# Fitting a minibinder to a mixed hydrophobic and polar site on an amidase

This site posed a problem of mixed chemistry: aliphatic and aromatic side chains lay beside charged residues and exposed backbone, so a binder had to cover greasy surface without stranding polar groups. The target was an N-acetylmuramoyl-L-alanine amidase, or possibly one domain of it, from an unclassified Candidatus Omnitrophota bacterium. All structures here were predicted, and the binding outcomes were computed from their interfaces rather than measured.

Target sequence: MPLYGTRAWFYIVIHHTATEQGKALAIDRSHQRRGFVDGMGYHFLIDNGTLGKNMGQIEVGPRWIRQENGAHANAAGMNERGIGIALVGNFSANPLPEAQLESLVFLVNALRNHYGIPLSNVIGHRDVRGKNTECPGNYFPWEEFKRRLPRGV

Starting 89-residue minibinder: DEEEEEVDRALSAFIRALERLSRASRRDARRAVEAAIREGRRLRAAAEGLDGRELIDRIAERANEENPMFNPRFLLLLPDVVDRVLRER

Predicted complex (target, then binder):
Amino acid sequence: MPLYGTRAWFYIVIHHTATEQGKALAIDRSHQRRGFVDGMGYHFLIDNGTLGKNMGQIEVGPRWIRQENGAHANAAGMNERGIGIALVGNFSANPLPEAQLESLVFLVNALRNHYGIPLSNVIGHRDVRGKNTECPGNYFPWEEFKRRLPRGV
Amino acid sequence: DEEEEEVDRALSAFIRALERLSRASRRDARRAVEAAIREGRRLRAAAEGLDGRELIDRIAERANEENPMFNPRFLLLLPDVVDRVLRER
């Protein structure tokens, strides 16, 4: 008996928080202070072991529960079409820890299977047409990440 | 305070029911759905002073605090079950 909502998602957009520390509640408050009235702009957050969270823990955002648009990539309709997943960390400066990569692969695979999202629509924030950003950072391991994902869904 | 403790207990019960639903076999799915909806209604009643946005914030926080679990079916079910609970007044 399926309970899954009927909203369609077409992309998965990968971000980093560009911070050394984080958790969903802290980012929610930080985004509210920056004018995001609905809080954290991402649908999911993958923790790096700081602020009392486990390395690789997946945290759900309220936008995911409400099935609302993101506030993570204001271009190319990506807030409306793309699930936003952020990794806590700065991958312009540091490599991505293995535990965070494993959790990202697991979450992305589950979402791709459910929504029928092709691998070509799993992109970085920097890949969104109209954005000028380094996010999720030059050290994000795109080749290894994509290699761990099934080609088809 | 006693009202906040009741909300906290109802949140935990709801999250546990969702966890059980996320692991339910096809044979047990109907009973697990009914249990999740029942616990969700109890949560809504206990939290009558919160609007739906506040309630969803509390659900997210509790899920993230109590269950560092890595179960994608749980994450996929959350929106639909919560929507059903909130539509029933």
């Amino acid at each position: 008996m399926p309970l899954y909502g009927t909203r369609a998602w077409f992309y998965i957009v990968i971000h980093h928080t560009a911070t050394e520390q984080g958790k969903a509640l802290a980012i929610d408050r930080s985004h509210q202070r920056r004018g995001f009235v609905d809080g954290m702009g991402y649908h999911f957050l993958i923790d790096n072991g700081t602020l009392g969270k486990n390395m690789g823990q997946i945290e759900v955002g309220p936008r995911w529960i409400r099935q609302e648009n993101g506030a993570h990539a204001n271009a190319a309709g990506m807030n409306e079409r793309g699930i936003g997943i952020a990794l806590v960390g700065n991958f312009s400066a540091n490599p991505l820890p293995e535990a965070q990569l494993e959790s990202l692969v697991f979450l992305v695979n589950a979402l791709r299977n459910h929504y029928g999202i092709p691998l070509s629509n799993v992109i970085g924030h920097r890949d969104v047409r109209g954005k000028n950003t380094e996010c999720p950072g030059n050290y994000f391991p795109w080749e290894e990440f994509k290699r761990r994902l099934p080609r088809g869904v | 305070d006693e009202e906040e403790e009741e909300v906290d207990r109802a949140l935990s019960a709801f999250i546990r029911a969702l966890e059980r639903l996320s692991r339910a076999s096809r044979r047990d799915a109907r009973r697990a759905v009914e249990a999740a909806i029942r616990e969700g209604r109890r949560l809504r009643a206990a939290a009558e002073g919160l609007d739906g946005r506040e309630l969803i914030d509390r659900i997210a926080e509790r899920a993230n605090e109590e269950n560092p679990m890595f179960n994608p079916r749980f994450l996929l079910l959350l929106p639909d079950v919560v929507d059903r609970v909130l539509r029933e007044r």

The binder engaged through helix 3, helix 4 and the loop between them. Each candidate was made from the incumbent, the best design so far, and compared with it. Mutations always refer to the binder, and target residues are labelled as such.

## The strand edge and the adjoining hydrophobic face

The first candidate was N64D/L77M. N64, in helix 3, lay against target E59 and hydrogen-bonded with target Q57 and V60, while L77, in helix 4, only grazed target L3. Predicted affinity was lower. D64 kept the hydrogen bonds and M77 reached target Y4, but the new carboxylate sat near target E59, making repulsion a likely cost.

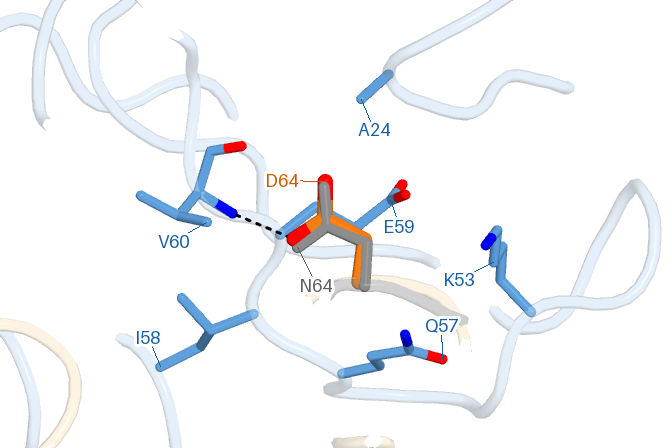
N64D near target Q57, E59 and V60, with the old side chain gray, the new one orange and target residues blue. Only one of the repeated predictions is pictured each time, with dashes for its possible hydrogen bonds; the text goes by what most predictions agree on, which may be fewer bonds.

D57N/L75R/L76I/P79A altered both helices. D57 had formed a salt bridge with target R66. In helix 4, L75 had touched target F44 and V60, L76 target H114, and P79 target W64, I65 and Q67. Computed binding went down sharply. Although I76 added contacts, the salt bridge vanished and A79 lost target I65. R75 also brought a charge against target F44 and I58, probably a poor setting for it.

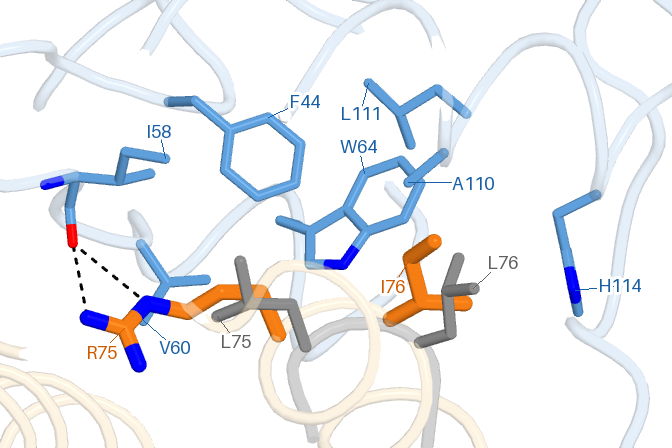
L75R and L76I among target F44, I58, W64, A110, L111 and H114.

F70P/L76F replaced a loop phenylalanine resting on target I58 and F106, along with the leucine beside target H114. It outperformed the start in silico and became the incumbent. F76 spread across target W64, A110, L111, H114 and Y115. P70 made little contact, but binder P68 gained a backbone hydrogen bond to target I58. Either fuller burial or a stiffer loop could have helped.

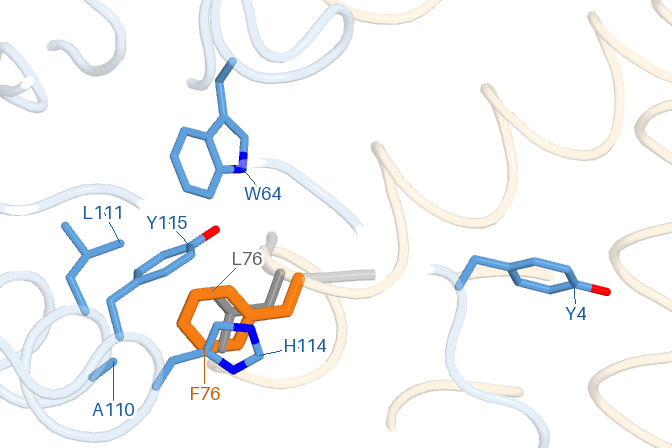
L76F against target W64, A110, L111, H114 and Y115.

## Around target V60 and I65

In D57G/L78W, the aspartate had by now only brushed target P62, and the helix 4 leucine had leaned on target I65. This was expected to be a much weaker binder. W78 still met target I65, but binder I59 and P79 lost it. The indole may have crowded them out, and glycine may have loosened helix 3.

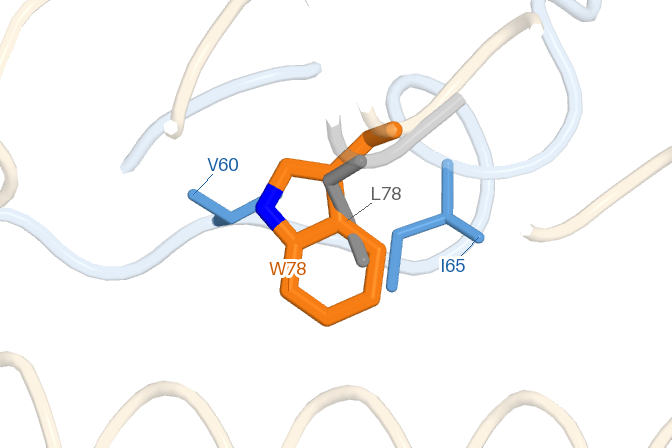
L78W beside target V60 and I65.

N64M/V82I changed the asparagine bonded to the target strand and a helix 4 valine touching target I65. Predicted affinity was far lower. I82 kept the valine's contact, whereas M64 lay on target I58 and V60 without either hydrogen bond. The strand edge apparently needed a polar partner.

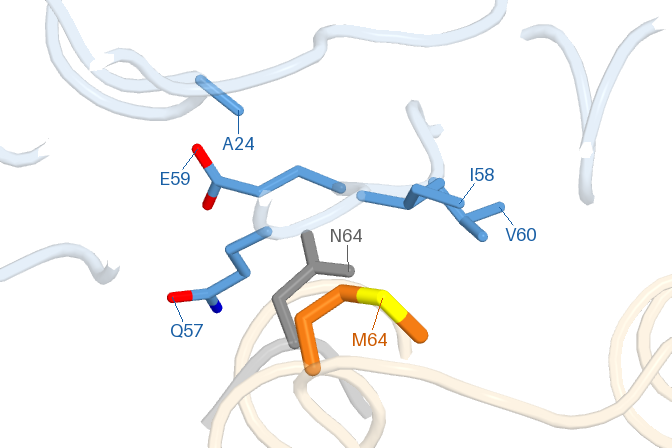
N64M along the target strand from Q57 to V60.

Next came I56Y/L75M/P79A/R84Q. I56, in helix 3, had contacted target P62, I65 and R66. L75 had hydrogen-bonded through its backbone to target W64, P79 had covered target W64, I65 and Q67, and R84 had no steady partner. The candidate underperformed badly in silico. Y56 lost target P62, A79 kept only target Q67, and binder L78 left target I65. New contacts from M75 to target L107 and Q84 to target M1 apparently could not offset that looser fit.

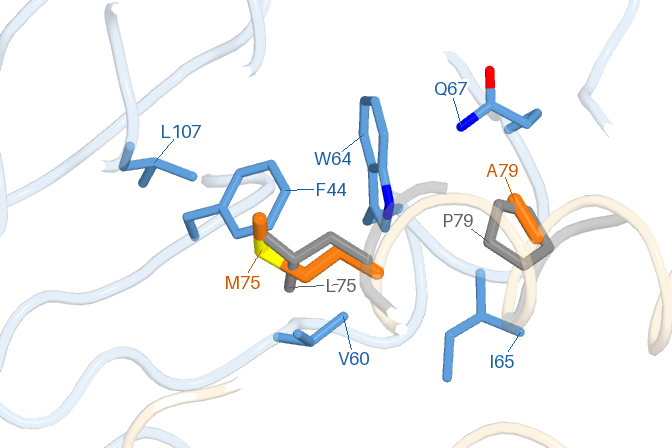
L75M and P79A near target F44, W64, I65, Q67 and L107.

L75M/F76Y took the same leucine together with the phenylalanine spanning target W64 and the helix around target H114. These mutations were predicted to diminish binding. M75 reached target F44 and L107, but Y76 retained only target A110 and H114, perhaps because its hydroxyl resisted burial.

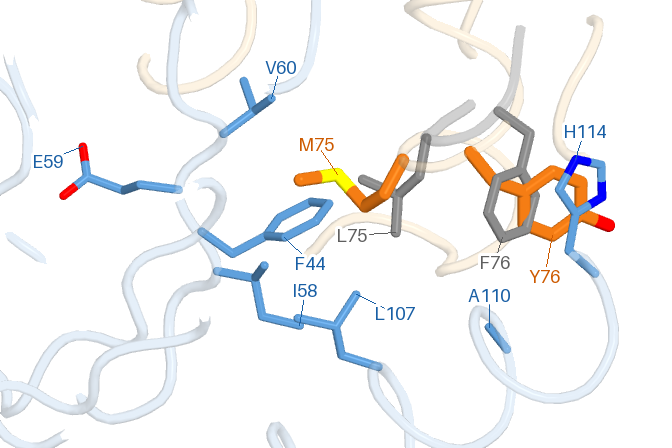
F76Y and L75M near target F44, L107, A110 and H114.

## Helix 3 and its flanking loops

G49R/G52D/I56V/N71T involved two glycines near the start of helix 3 with no steady target contact, the isoleucine on target P62, I65 and R66, and a loop asparagine skimming target F106. Computed binding went up, and this became the incumbent. V56 kept the same partners, and the other new residues made no steady contact. Binder R53 gained a backbone hydrogen bond to target R66 and L75 regained target F44, while P68 lost its bond to target I58. Replacing the glycines may have steadied the helix, but no mutation was isolated.

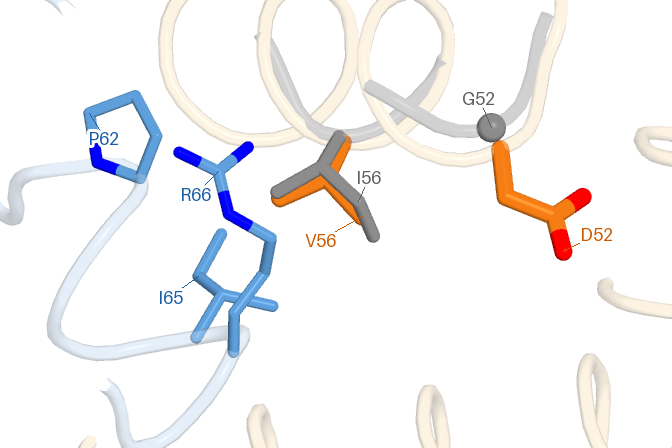
I56V and G52D, with target P62, I65 and R66.

P70F/L78G exchanged the lightly touching loop proline and the leucine seated on target V60 and I65. Predicted affinity fell steeply. F70 met target I58, but G78 had no steady contact, and the binder shifted, losing target A110 from P72 and F76. Removing the leucine probably took away a support for helix 4.

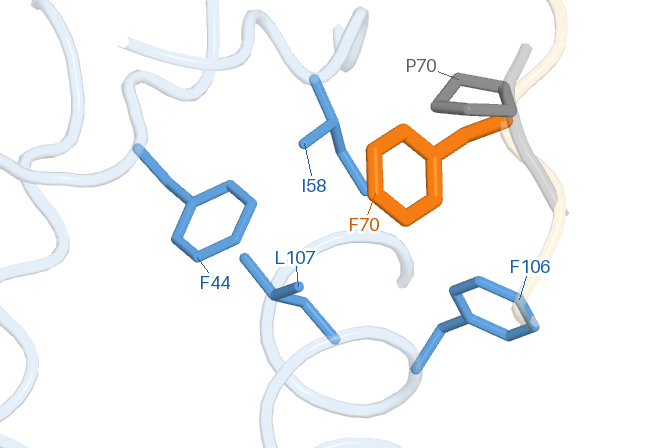
P70F near target F44, I58, F106 and L107.

In V33I/P68K/D83Y/R87K, P68 had touched target Q57 and D83 target Y4. R87 had grazed that tyrosine, and V33, in helix 2, had no steady partner. Computed binding was essentially unchanged, so the incumbent stayed. K68 and Y83 kept their predecessors' contacts, I33 brushed target M1 and K87 was free, suggesting tolerant peripheral positions.

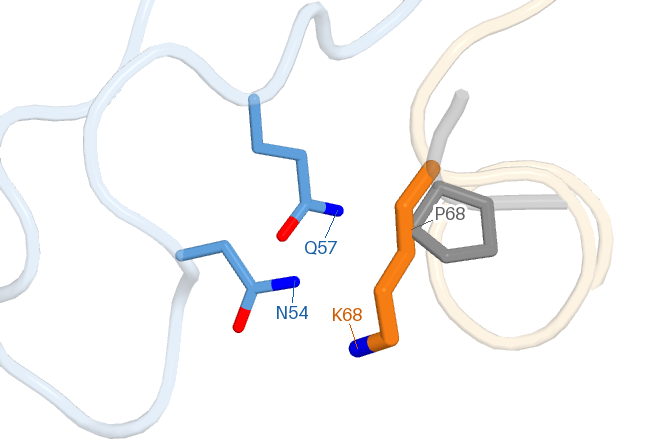
P68K beside target N54 and Q57.

P68F/L78K again replaced the proline on target Q57, this time with the leucine on target V60 and I65. The result was expected to be a far weaker binder. Neither new side chain found a steady partner, and binder F76 lost target A110. Lysine's charge probably suited the leucine's nonpolar seat poorly, though F68 may have contributed.

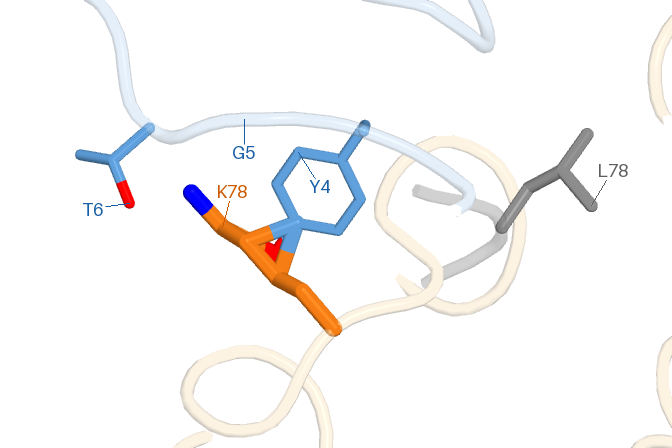
L78K with target Y4, G5 and T6, the old binder laid onto the new pose.

## Helix 4 across the hydrophobic face

L75F/F76W enlarged the leucine on target F44 and the phenylalanine on target W64, A110, L111 and H114. The pair performed on a par with the incumbent in silico. F75 added target I58, F106, L107 and A110, while W76 touched only target H114 and Y115. The gain at one position may have cancelled the loss at the other.

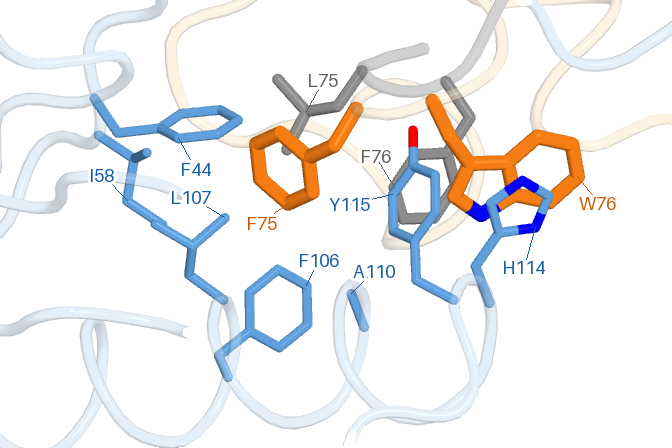
L75F and F76W among target F44, I58, F106, L107, A110, H114 and Y115.

A63Y/F76H combined that same phenylalanine with a helix 3 alanine just within reach of target V60. Predicted affinity was lower. Y63 settled on target V60, and H76 touched target L111, H114 and Y115 but lost target W64 and A110. A polar ring plausibly fitted this greasy recess less well, although the tyrosine could share the blame.

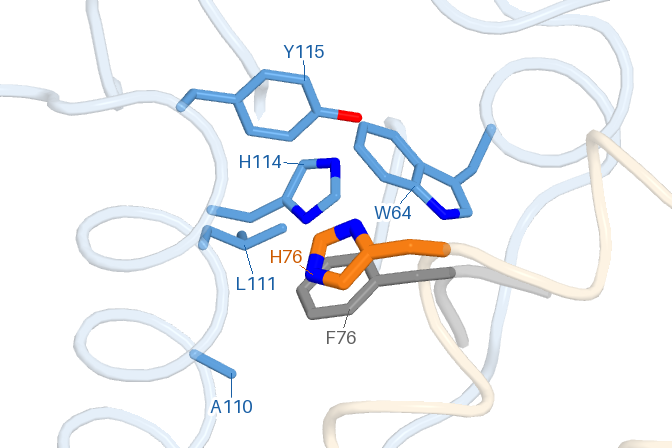
F76H near target W64, A110, L111, H114 and Y115.

D57E/P79T changed the aspartate, once again paired with target R66, and the proline on target W64, I65 and Q67. Computed binding held level. T79 preserved the proline's contacts, as alanine had not. E57 lost the salt bridge and approached the like charge of target D28, so that bridge seemed dispensable here.

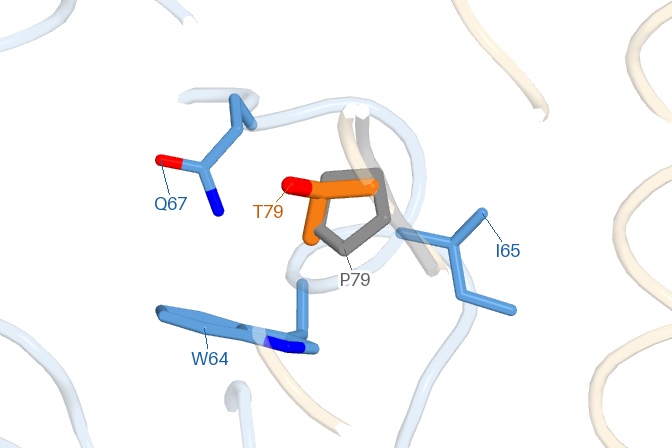
P79T against target W64, I65 and Q67.

L75F/L77Q/L78M/D83N lay wholly in helix 4, where L75 had touched target F44, L78 target V60 and I65, D83 target Y4, and L77 nothing steadily. Predicted affinity stayed about the same. F75 extended to target I58, V60 and L107, Q77 remained free, and N83 hydrogen-bonded to the backbone of target I65. M78 kept target I65, suggesting that a flexible hydrophobe could stand in for leucine.

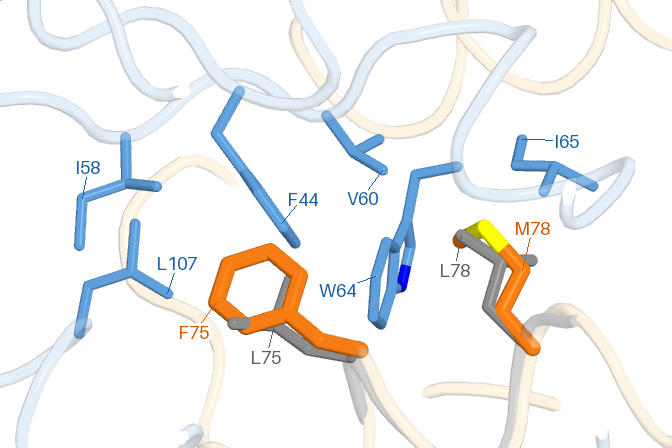
L75F and L78M near target F44, I58, V60, I65 and L107.

L75F/D80N paired the leucine on target F44 with an aspartate against target L3. The candidate was expected to bind much like the incumbent. F75 again reached target I58, V60 and L107, while N80 only skimmed the target's N-terminal loop. The contacts did not explain why wider coverage brought no gain.

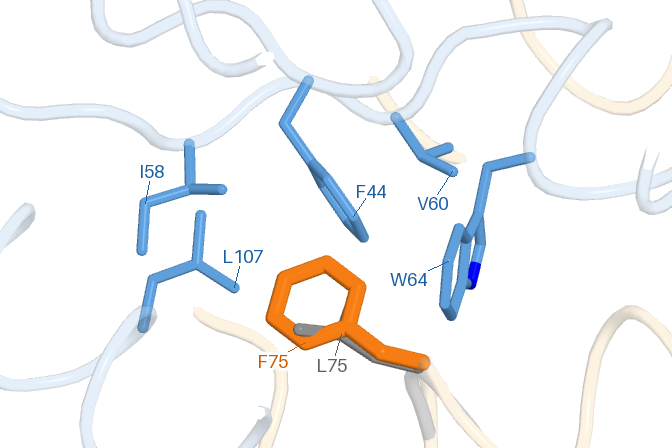
L75F among target F44, I58, V60, W64 and L107.

V56I/F76L restored two starting residues, replacing the valine on target P62, I65 and R66 and the phenylalanine on target W64, A110, L111 and H114. Computed binding hardly moved. I56 kept the valine's partners, and L76 touched only target H114. The broad reach of F76 thus seemed unnecessary here, cautioning against crediting it alone for the earlier gain.

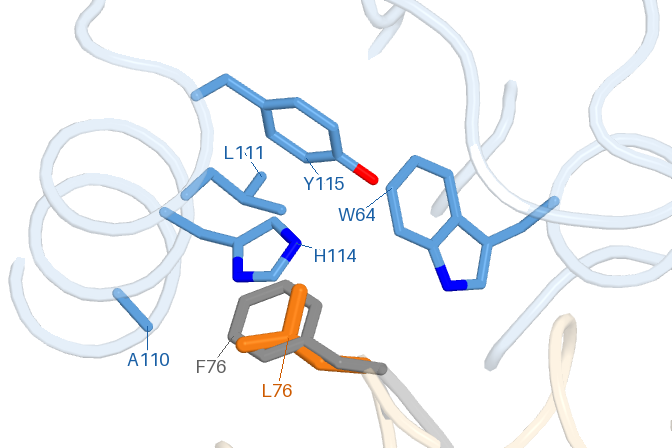
F76L with target W64, A110, L111, H114 and Y115.

## The whole interface

The best design carried F70P/L76F and G49R/G52D/I56V/N71T. It outperformed the start in silico, and its interface was predicted with confidence.

Final sequence: DEEEEEVDRALSAFIRALERLSRASRRDARRAVEAAIREGRRLRAAAERLDDRELVDRIAERANEENPMPTPRFLFLLPDVVDRVLRER

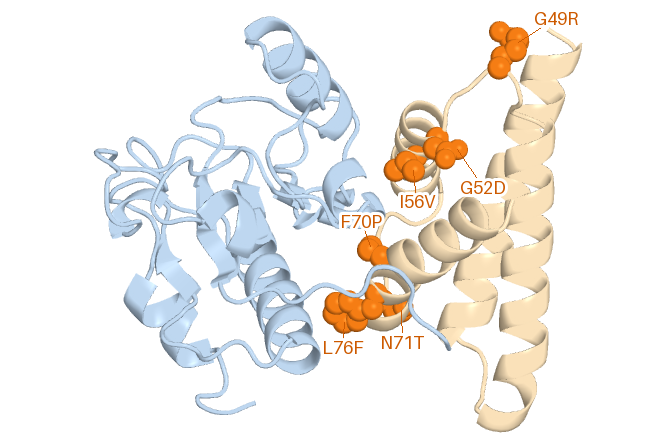
The final complex, with the target pale blue, the binder pale orange and side chains differing from the start as orange spheres.

Because mutations came in groups, the preferences at single positions remained inferences. The predictions favored a close hydrophobic fit around target I65, supplied by binder positions 56, 59, 78, 79 and 82. That meant valine or isoleucine at 56, leucine or methionine at 78, and proline or threonine at 79. Tyrosine at 56, alanine at 79, and glycine, lysine or tryptophan at 78 appeared only in candidates with much lower predicted affinity.

Between target F44 and H114, the predictions favored leucine or phenylalanine at binder 75 and 76, with tryptophan tolerated at 76. They disfavored candidates with arginine or methionine at 75, or tyrosine or histidine at 76. At binder 64 they favored asparagine, neutral and able to hydrogen-bond to the target strand, over an acid or a hydrophobe. Binder 57 fared best as an acid, even without its salt bridge, and R53 paired with target D38 and E68. Proline at 70 and replacement of the glycines at 49 and 52 accompanied the predicted gains, whereas simply covering more target surface did not reliably raise computed binding.